The target is an MBL fold metallo-hydrolase from Thermococcus, and the sequence used here may be just one domain of it.

Target sequence: MVKIYTLVDDYSGYESPFLGHHGISFLIEHRGKRILFDTGQSEKPVLYNMSMLGLEPEDIDYIFLSHCHYDHTGGLLGMLKAIKKRVPIVAHPLIFRKHFITKPYLRHVGIPFSKGEIEKFGDLYLVDEPFQIVEGIYLTGEIRKREDFEKATLDLYTVKDGKVVRDELLDDMSLVVNIREELVIISGCSHA

The starting design is a 64-residue minibinder: GPEYREYVFIVPSKKAFDDLSNYDLAAVLQEAKRRLGGLDDAEIVEVKDAKNGILVRFLRELKN

A model of the two together, with the target as the first chain:
Amino acid sequence: MVKIYTLVDDYSGYESPFLGHHGISFLIEHRGKRILFDTGQSEKPVLYNMSMLGLEPEDIDYIFLSHCHYDHTGGLLGMLKAIKKRVPIVAHPLIFRKHFITKPYLRHVGIPFSKGEIEKFGDLYLVDEPFQIVEGIYLTGEIRKREDFEKATLDLYTVKDGKVVRDELLDDMSLVVNIREELVIISGCSHA
Amino acid sequence: GPEYREYVFIVPSKKAFDDLSNYDLAAVLQEAKRRLGGLDDAEIVEVKDAKNGILVRFLRELKN
């Protein structure tokens, strides 16, 4: 049986007693394993909402990061410290890349932590191909080619070999959950 | 063809480029932009390690 708890989402207002507007975080429970899917912008609302649901951070077995944006990754360090054990962190190899906008002003929009900061508290498993995380739950792997107009309408940049280039957003991955004979796709952000 | 002008700044940093978080990088780029001083049509084209900091290169197309 699969259970999916919404801990934080960007949608606020009428349908949820939880605080919104702090990014995205889900908790997926399947076959006795708990996967934290994204971490919101900060850990505090994630931890608060877990507590309200009777869920303990130390019962998290895996963390999955759908992509680098700060409203999905900003709670990562705080969640790792609250878990108080080393857990595997599954993400795309490009998750720590430099990622920013230049308009209307320069600001970062990617993961706010360095790889070294995260490695102090968790074990990184950086993969870009489909594989099974736990029985019945798969990651989709990298989307290698995007439509050219989609890239042209996004003013997102990275640095590759010292050069500033438009970001191709290759790190965006989803989870697919097989529930008997039905598939459920869990995505952090839909850019395609 | 079009003419370009380069503007190069070295922003002091104790961290190498690969060790910068996205937060640190934003601060470096904002300082380089401030040093550029209002040439808003210049684009950031290169960011990399230099001897005593982080090199930031802007490229600006000159009008005829």

The site on the target has two parts. A long loop stretch from Phe96 to Ser114 offers backbone groups for hydrogen bonding and side chains to pack against, with the helical Glu117 nearby. A second patch is formed by Val159, Gly162, Lys163 and Val164, mostly in strands.

The starting binder meets the loop stretch mainly with its first helix and the loop leading into it, while its second strand pairs with the other patch through the backbones of Val45 and Val47. All structures and outcomes here are model predictions, and experiments might show otherwise. Each variant is made from the incumbent, the best design so far, and judged against it.

## Variant 1: positions 17, 21 and 30

Applied to this binder, p.Phe17Leu + p.Ser21Glu + p.Gln30Asn is predicted to be strongly detrimental to binding. In the incumbent's loop, Phe17 rests against target Lys98 and Val159, and Ser21 against target Phe113. From the helix, Gln30 hydrogen-bonds to the backbone of target Leu106. The edits remove a ring, add a charge and shorten an amide side chain. Any of these could matter, but the variant cannot be placed reliably on the target, and the cause stays open.

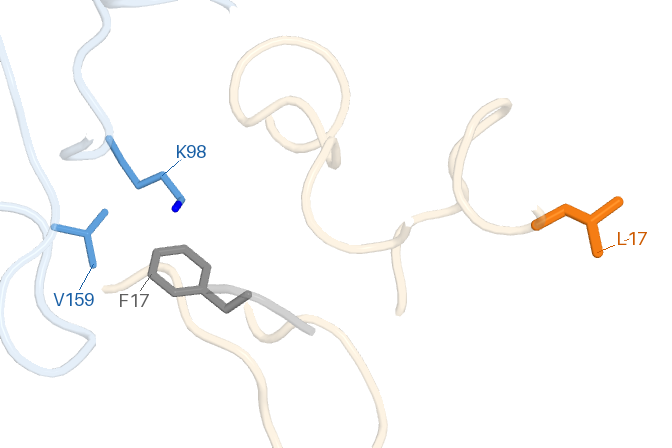
The p.Phe17Leu edit is overlaid on the incumbent's pose, with the old side chain in gray, the new one in orange, and target Lys98 and Val159 in blue. The close-ups each come from a single predicted structure, whose polar contacts are dashed; the description keeps to bonds found in a majority of the models.

## Variant 2: position 46

Against the target, the p.Glu46Arg form is predicted to perform far worse than the incumbent. Glu46, on the binder's second strand, only grazes target Gly162, Lys163 and Val164, and the arginine form has no dependable modelled position. The charge reversal may set up repulsion with target Lys163, an inference that such slight contacts cannot confirm.

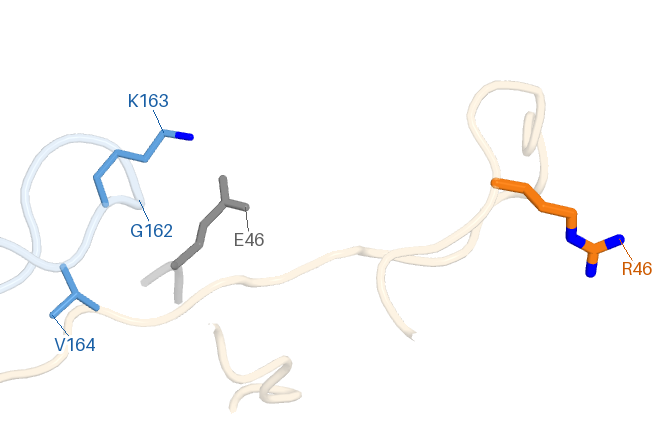
The p.Glu46Arg edit is overlaid on the incumbent's pose beside target Gly162, Lys163 and Val164.

## Variant 3: positions 22, 23 and 29

In predicted binding, p.Asn22Ser + p.Tyr23Leu + p.Leu29Trp versus the incumbent gives a large advantage to the incumbent. All three positions lie in the binder's helix. Asn22 hydrogen-bonds to the backbones of target Arg97, His99 and Ile111, Tyr23 leans on target His108, and Leu29 sits against target Phe100 and Leu106. The variant's placement is uncertain. Serine is probably too short to span the asparagine's network, and tryptophan may crowd the leucine's space, but the effects cannot be separated.

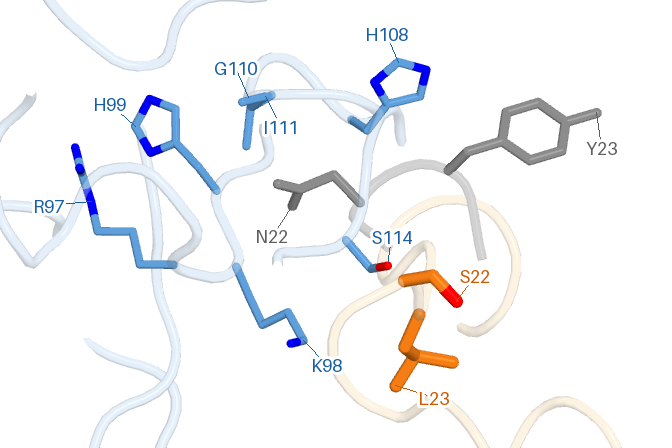
The p.Asn22Ser + p.Tyr23Leu edits are overlaid on the incumbent's pose among target residues including Arg97, His99, His108 and Ile111.

## Variant 4: position 30

The p.Gln30His edit is predicted to be beneficial for binding. Histidine at this helix position keeps glutamine's hydrogen bond to the backbone of target Leu106 and also packs against that residue, although binder Ile44 loses its own contact with it. A flat ring bearing a hydrogen-bond donor seems well suited to a spot where a backbone group lies beside a nonpolar side chain. This variant becomes the incumbent, carrying His30 forward.

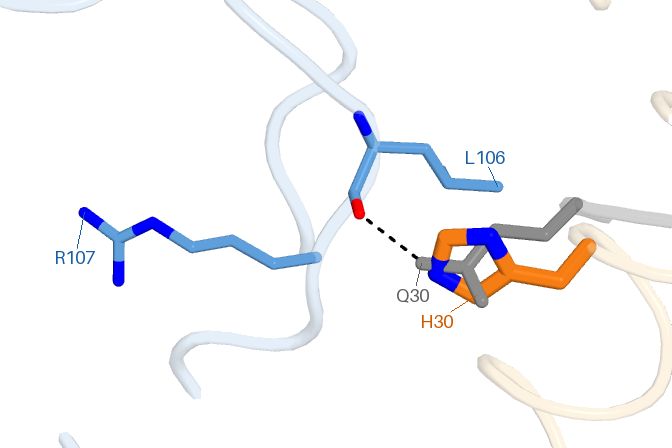
The p.Gln30His edit is shown with target Leu106 and Arg107.

## Variant 5: positions 17, 23 and 46

The p.Phe17Leu + p.Tyr23Glu + p.Glu46Ala form is expected to bind far less well than the incumbent. Binder Leu17 keeps the backbone hydrogen bond to target Lys98 but loses the ring's packing against Lys98 and Val159. Before and after, position 23 only brushes target His108 and Pro112, and position 46 stays at the fringe of the strand patch. The lost packing is the most visible change, though the two changes in charge may also contribute.

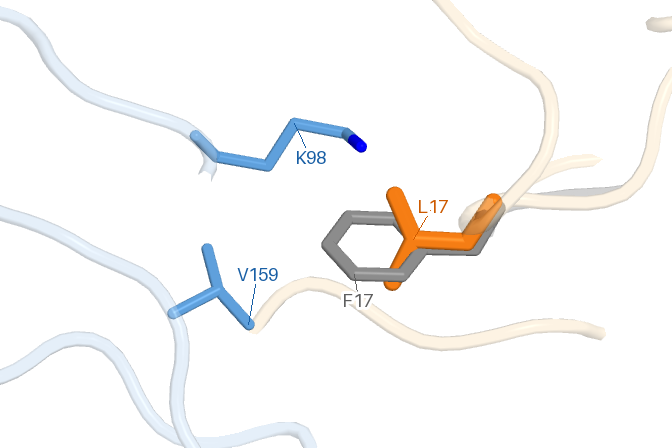
The p.Phe17Leu edit is shown with target Lys98 and Val159.

## Variant 6: positions 20, 21 and 52

Setting p.Leu20Ile + p.Ser21Lys + p.Asn52Asp against the incumbent leaves the incumbent far ahead in predicted binding. All three are binder loop positions. Leu20 bonds through its backbone to target Lys98, Ser21 now lies against target Phe113 and Ser114, and Asn52 has no lasting contact with the target. No trustworthy complex emerges. A beta-branched isoleucine could distort the loop, or lysine could fit poorly where serine sits, but neither is tested alone.

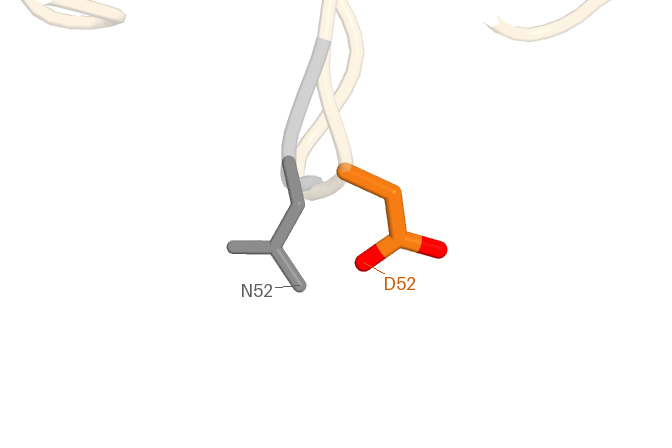
The p.Asn52Asp edit is overlaid on the incumbent's pose, with no target residue near enough to be drawn.

## Variant 7: position 25

Applied to the incumbent, p.Leu25Phe is predicted to be strongly detrimental to binding. Leucine and phenylalanine at this helix position both pack against target Lys98 and Phe100, and binder Ile44 gains a contact with target Val164. The larger, stiffer side chain finds no new partner here, but the contacts do not explain so large a loss.

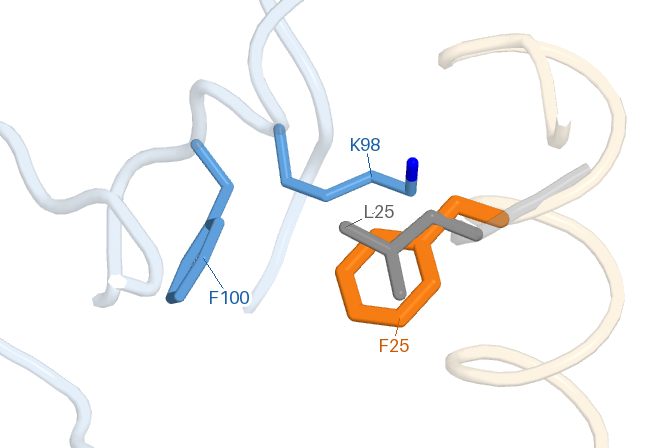
The p.Leu25Phe edit is shown with target Lys98 and Phe100.

## Variant 8: positions 26, 30 and 46

Against the target, the p.Ala26Thr + p.His30Met + p.Glu46Tyr form is computed to perform far worse than the incumbent. Binder Ala26 sits against target His108, His30 bonds to the backbone of target Leu106, and Glu46 lies near target Lys163. The variant has no reliable placement, so the reasons are conjecture: threonine adds bulk and favors helices less, methionine cannot donate histidine's hydrogen bond, and tyrosine removes a negative charge near a lysine.

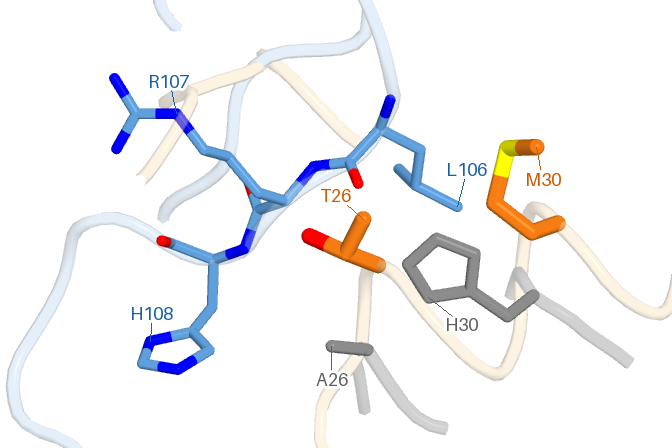
The p.Ala26Thr + p.His30Met edits are overlaid on the incumbent's pose beside target Leu106, Arg107 and His108.

## Variant 9: position 21

For p.Ser21Trp versus the incumbent, the predicted binding advantage goes heavily to the incumbent. The binder's small loop serine fits against target Phe113 and Ser114, whereas the tryptophan form settles into no convincing pose. Since this edit stands alone, it suggests that there is little room for a bulky ring, even with an aromatic neighbor on the target.

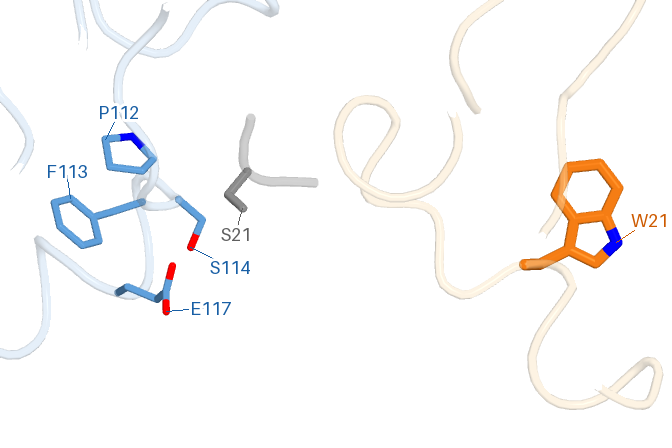
The p.Ser21Trp edit is overlaid on the incumbent's pose beside target Pro112, Phe113, Ser114 and Glu117.

## Variant 10: positions 17, 21 and 30

Together, p.Phe17Tyr + p.Ser21Glu + p.His30Gln is predicted to be very harmful to binding. The edits add a hydroxyl to the ring that lies on target Lys98 and Val159, put an acid beside target Phe113 and Ser114, and undo the favored histidine at target Leu106. The new contacts cannot be modelled with confidence. The reversion probably costs something, given variant 4, but each edit's share is unknown.

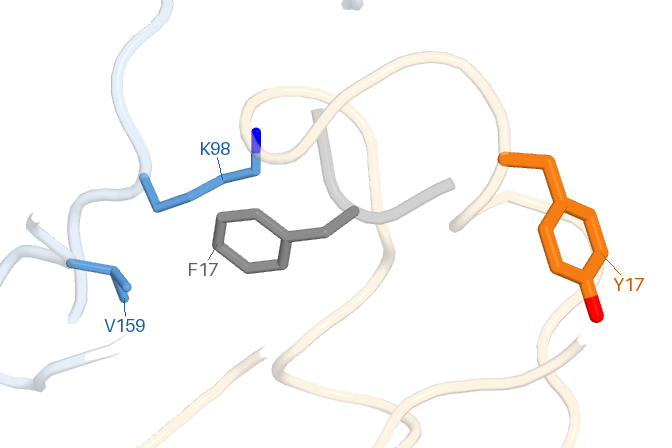
The p.Phe17Tyr edit is overlaid on the incumbent's pose beside target Lys98 and Val159.

## Variant 11: position 23

The p.Tyr23Asp form is predicted to perform far worse against the target than the incumbent. Locally the edit looks attractive: tyrosine only skims target His108 and Pro112, while aspartate hydrogen-bonds to the first and packs against the second. Binder Ile44 also regains target Leu106. Along the binder's helix, however, Asn22 loses its packing on target Lys98, Leu29 loses target Phe100, and His30 loses its bond to target Leu106. The short aspartate may reach its partner only by shifting the helix away from more valuable contacts.

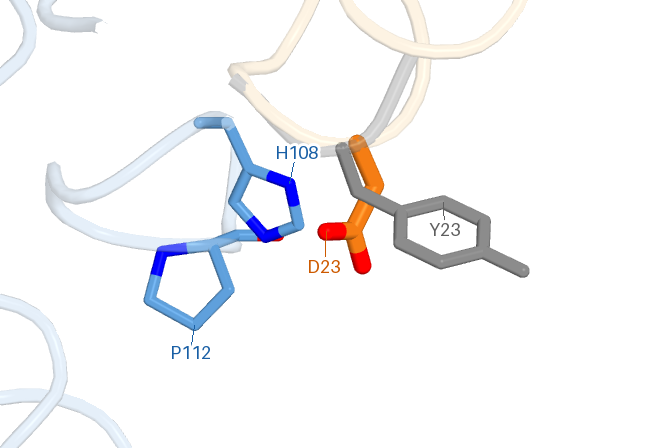
The p.Tyr23Asp edit is shown with target His108 and Pro112.

## Variant 12: position 48

In modelled binding, p.Lys48Arg versus the incumbent is about a tie. Both side chains on the binder's second strand make only glancing contact with target Gly162. Keeping the same charge at the edge of the interface apparently changes little, and the incumbent keeps Lys48.

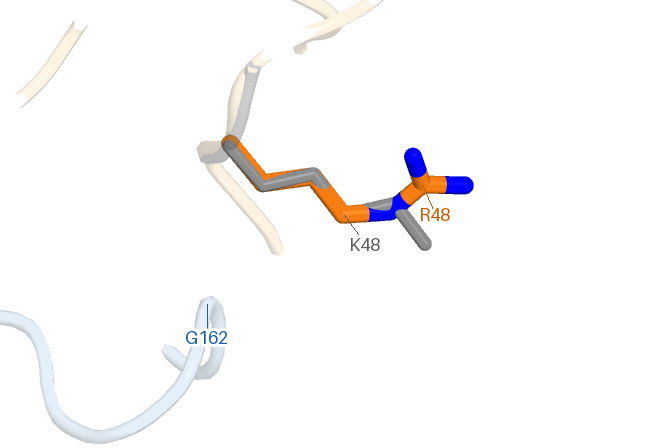
The p.Lys48Arg edit is shown with target Gly162.

## Variant 13: positions 1, 25 and 52

Applied to the incumbent, p.Gly1Ser + p.Leu25Phe + p.Asn52Asp is predicted to be beneficial for binding. Binder Phe25 keeps target Lys98 and Phe100 and now also reaches Val159, linking the two parts of the site. Binder loop positions 1 and 52 make no persistent target contact before or after.

The same phenylalanine alone fares far worse in variant 7, so one or both of its companions make the difference. They may subtly alter the binder's fold or seating, but the contacts do not show how. All three edits join His30 in the new incumbent.

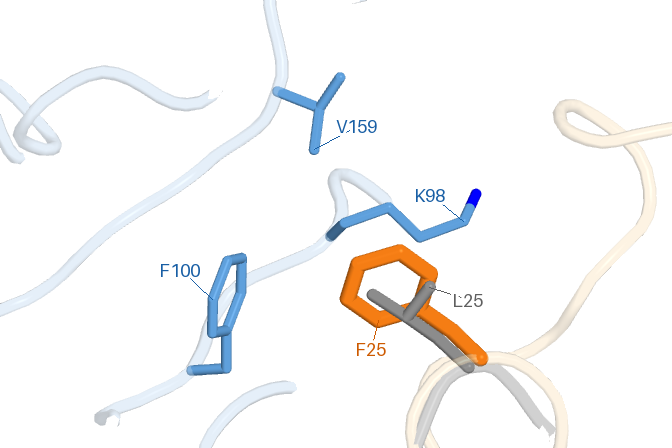
The p.Leu25Phe edit is shown with target Lys98, Phe100 and Val159.

## Variant 14: position 23

Against the target, the p.Tyr23Glu form is predicted to perform better than the incumbent. Glutamate packs against target His108 and Pro112, which tyrosine hardly reaches, and no contacts are lost elsewhere. It is one methylene longer than aspartate, which may let it engage them without displacing the helix.

That reading is tentative, because the aspartate is tested on an earlier incumbent. Glu23 also appears in the much poorer variant 5, where the accompanying edits or the earlier background may mask its benefit. Here it is carried forward into the new incumbent.

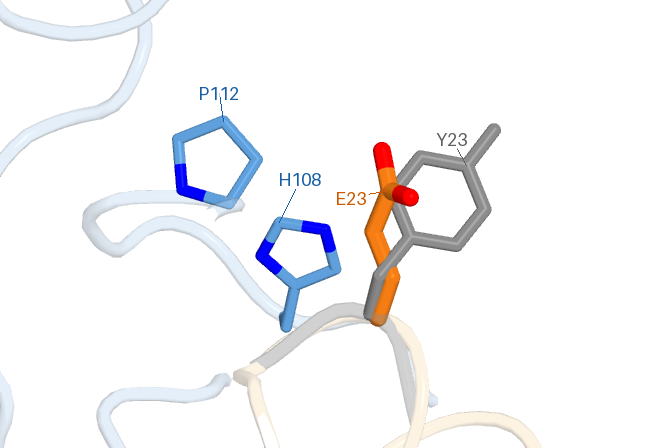
The p.Tyr23Glu edit is shown with target His108 and Pro112.

## Variant 15: positions 17, 21 and 44

Comparing p.Phe17Leu + p.Ser21Glu + p.Ile44Leu with the incumbent gives the incumbent a large advantage in predicted binding. Binder Leu17 again keeps its backbone bond but loses the packing on target Lys98 and Val159. Glu21 gives up serine's contacts and brings a negative charge close to target Glu117. On the binder's strand, position 44 trades target Leu106 for Phe100 and Val164.

Binder Asn22 also loses its bonds to the backbones of target Arg97 and His99 and its contact with Gly110. New packing of Asn22 on target Pro112 and of Phe25 on target His108 evidently does not compensate. Repulsion and a loosened loop are plausible causes, though no single edit can be blamed.

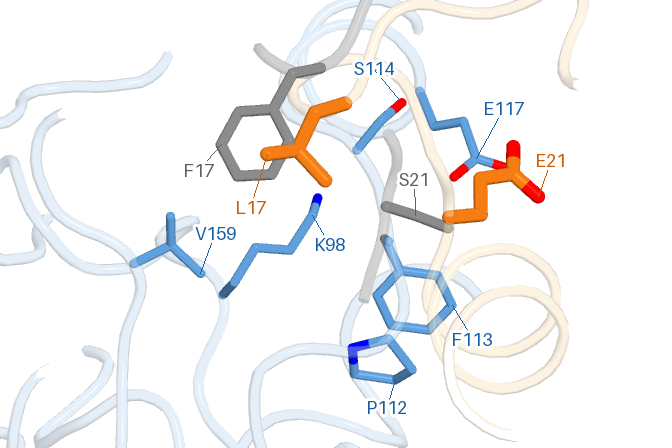
The p.Phe17Leu + p.Ser21Glu edits are shown with target residues including Lys98, Phe113, Ser114, Glu117 and Val159.

## The final design

The best design overall is variant 14, which differs from the start by p.Gly1Ser + p.Tyr23Glu + p.Leu25Phe + p.Gln30His + p.Asn52Asp.

Final sequence: SPEYREYVFIVPSKKAFDDLSNEDFAAVLHEAKRRLGGLDDAEIVEVKDAKDGILVRFLRELKN

It is predicted to bind far better than the starting design, and its interface is modelled with confidence. In this complex, binder Glu46 forms a salt bridge with target Lys163, which supports the charge explanation for variant 2.

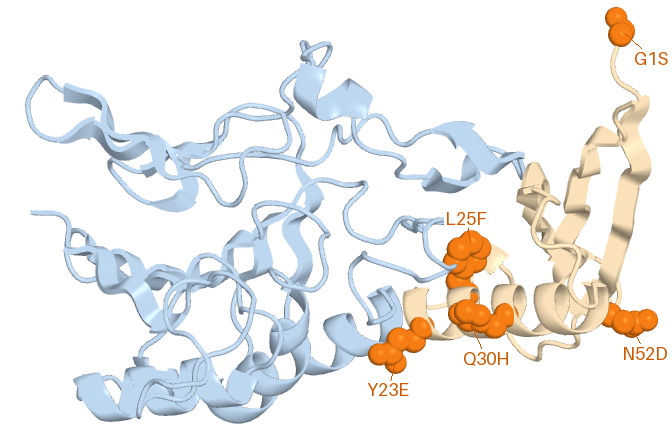
The whole final complex is shown with the target in pale blue, the binder in pale orange, and the side chains that differ from the start as orange spheres.

## What this target wants

The predictions favor a binder that hydrogen-bonds to the target's exposed backbone and surrounds those bonds with close packing. On the binder's helix, that means Asn22 for target Arg97, His99 and Ile111, and histidine at 30 for target Leu106. Glutamate at 23 reaches target His108 and Pro112, while small Ala26 and aliphatic Leu29 complete the face. Positions 22, 26 and 29 are never edited alone, so their case rests mainly on contacts. Phenylalanine at 25 is favored only in company with Ser1 and Asp52, and the three are best kept together.

In the binder's loop, the predictions favor phenylalanine at 17 against target Lys98 and Val159, the backbone bond from Leu20 to that lysine, and a small, uncharged residue at 21. On its strand, they favor keeping the backbone pairing of Val45 and Val47, with Ile44 against target Leu106 and an acid at 46 facing target Lys163.

They disfavor tryptophan at binder position 21, aspartate at 23 and arginine at 46. Every combination that replaces Phe17 or puts a charge at 21 also fares badly. A new local contact is no guarantee of better predicted binding, especially when established contacts along the helix are lost with it.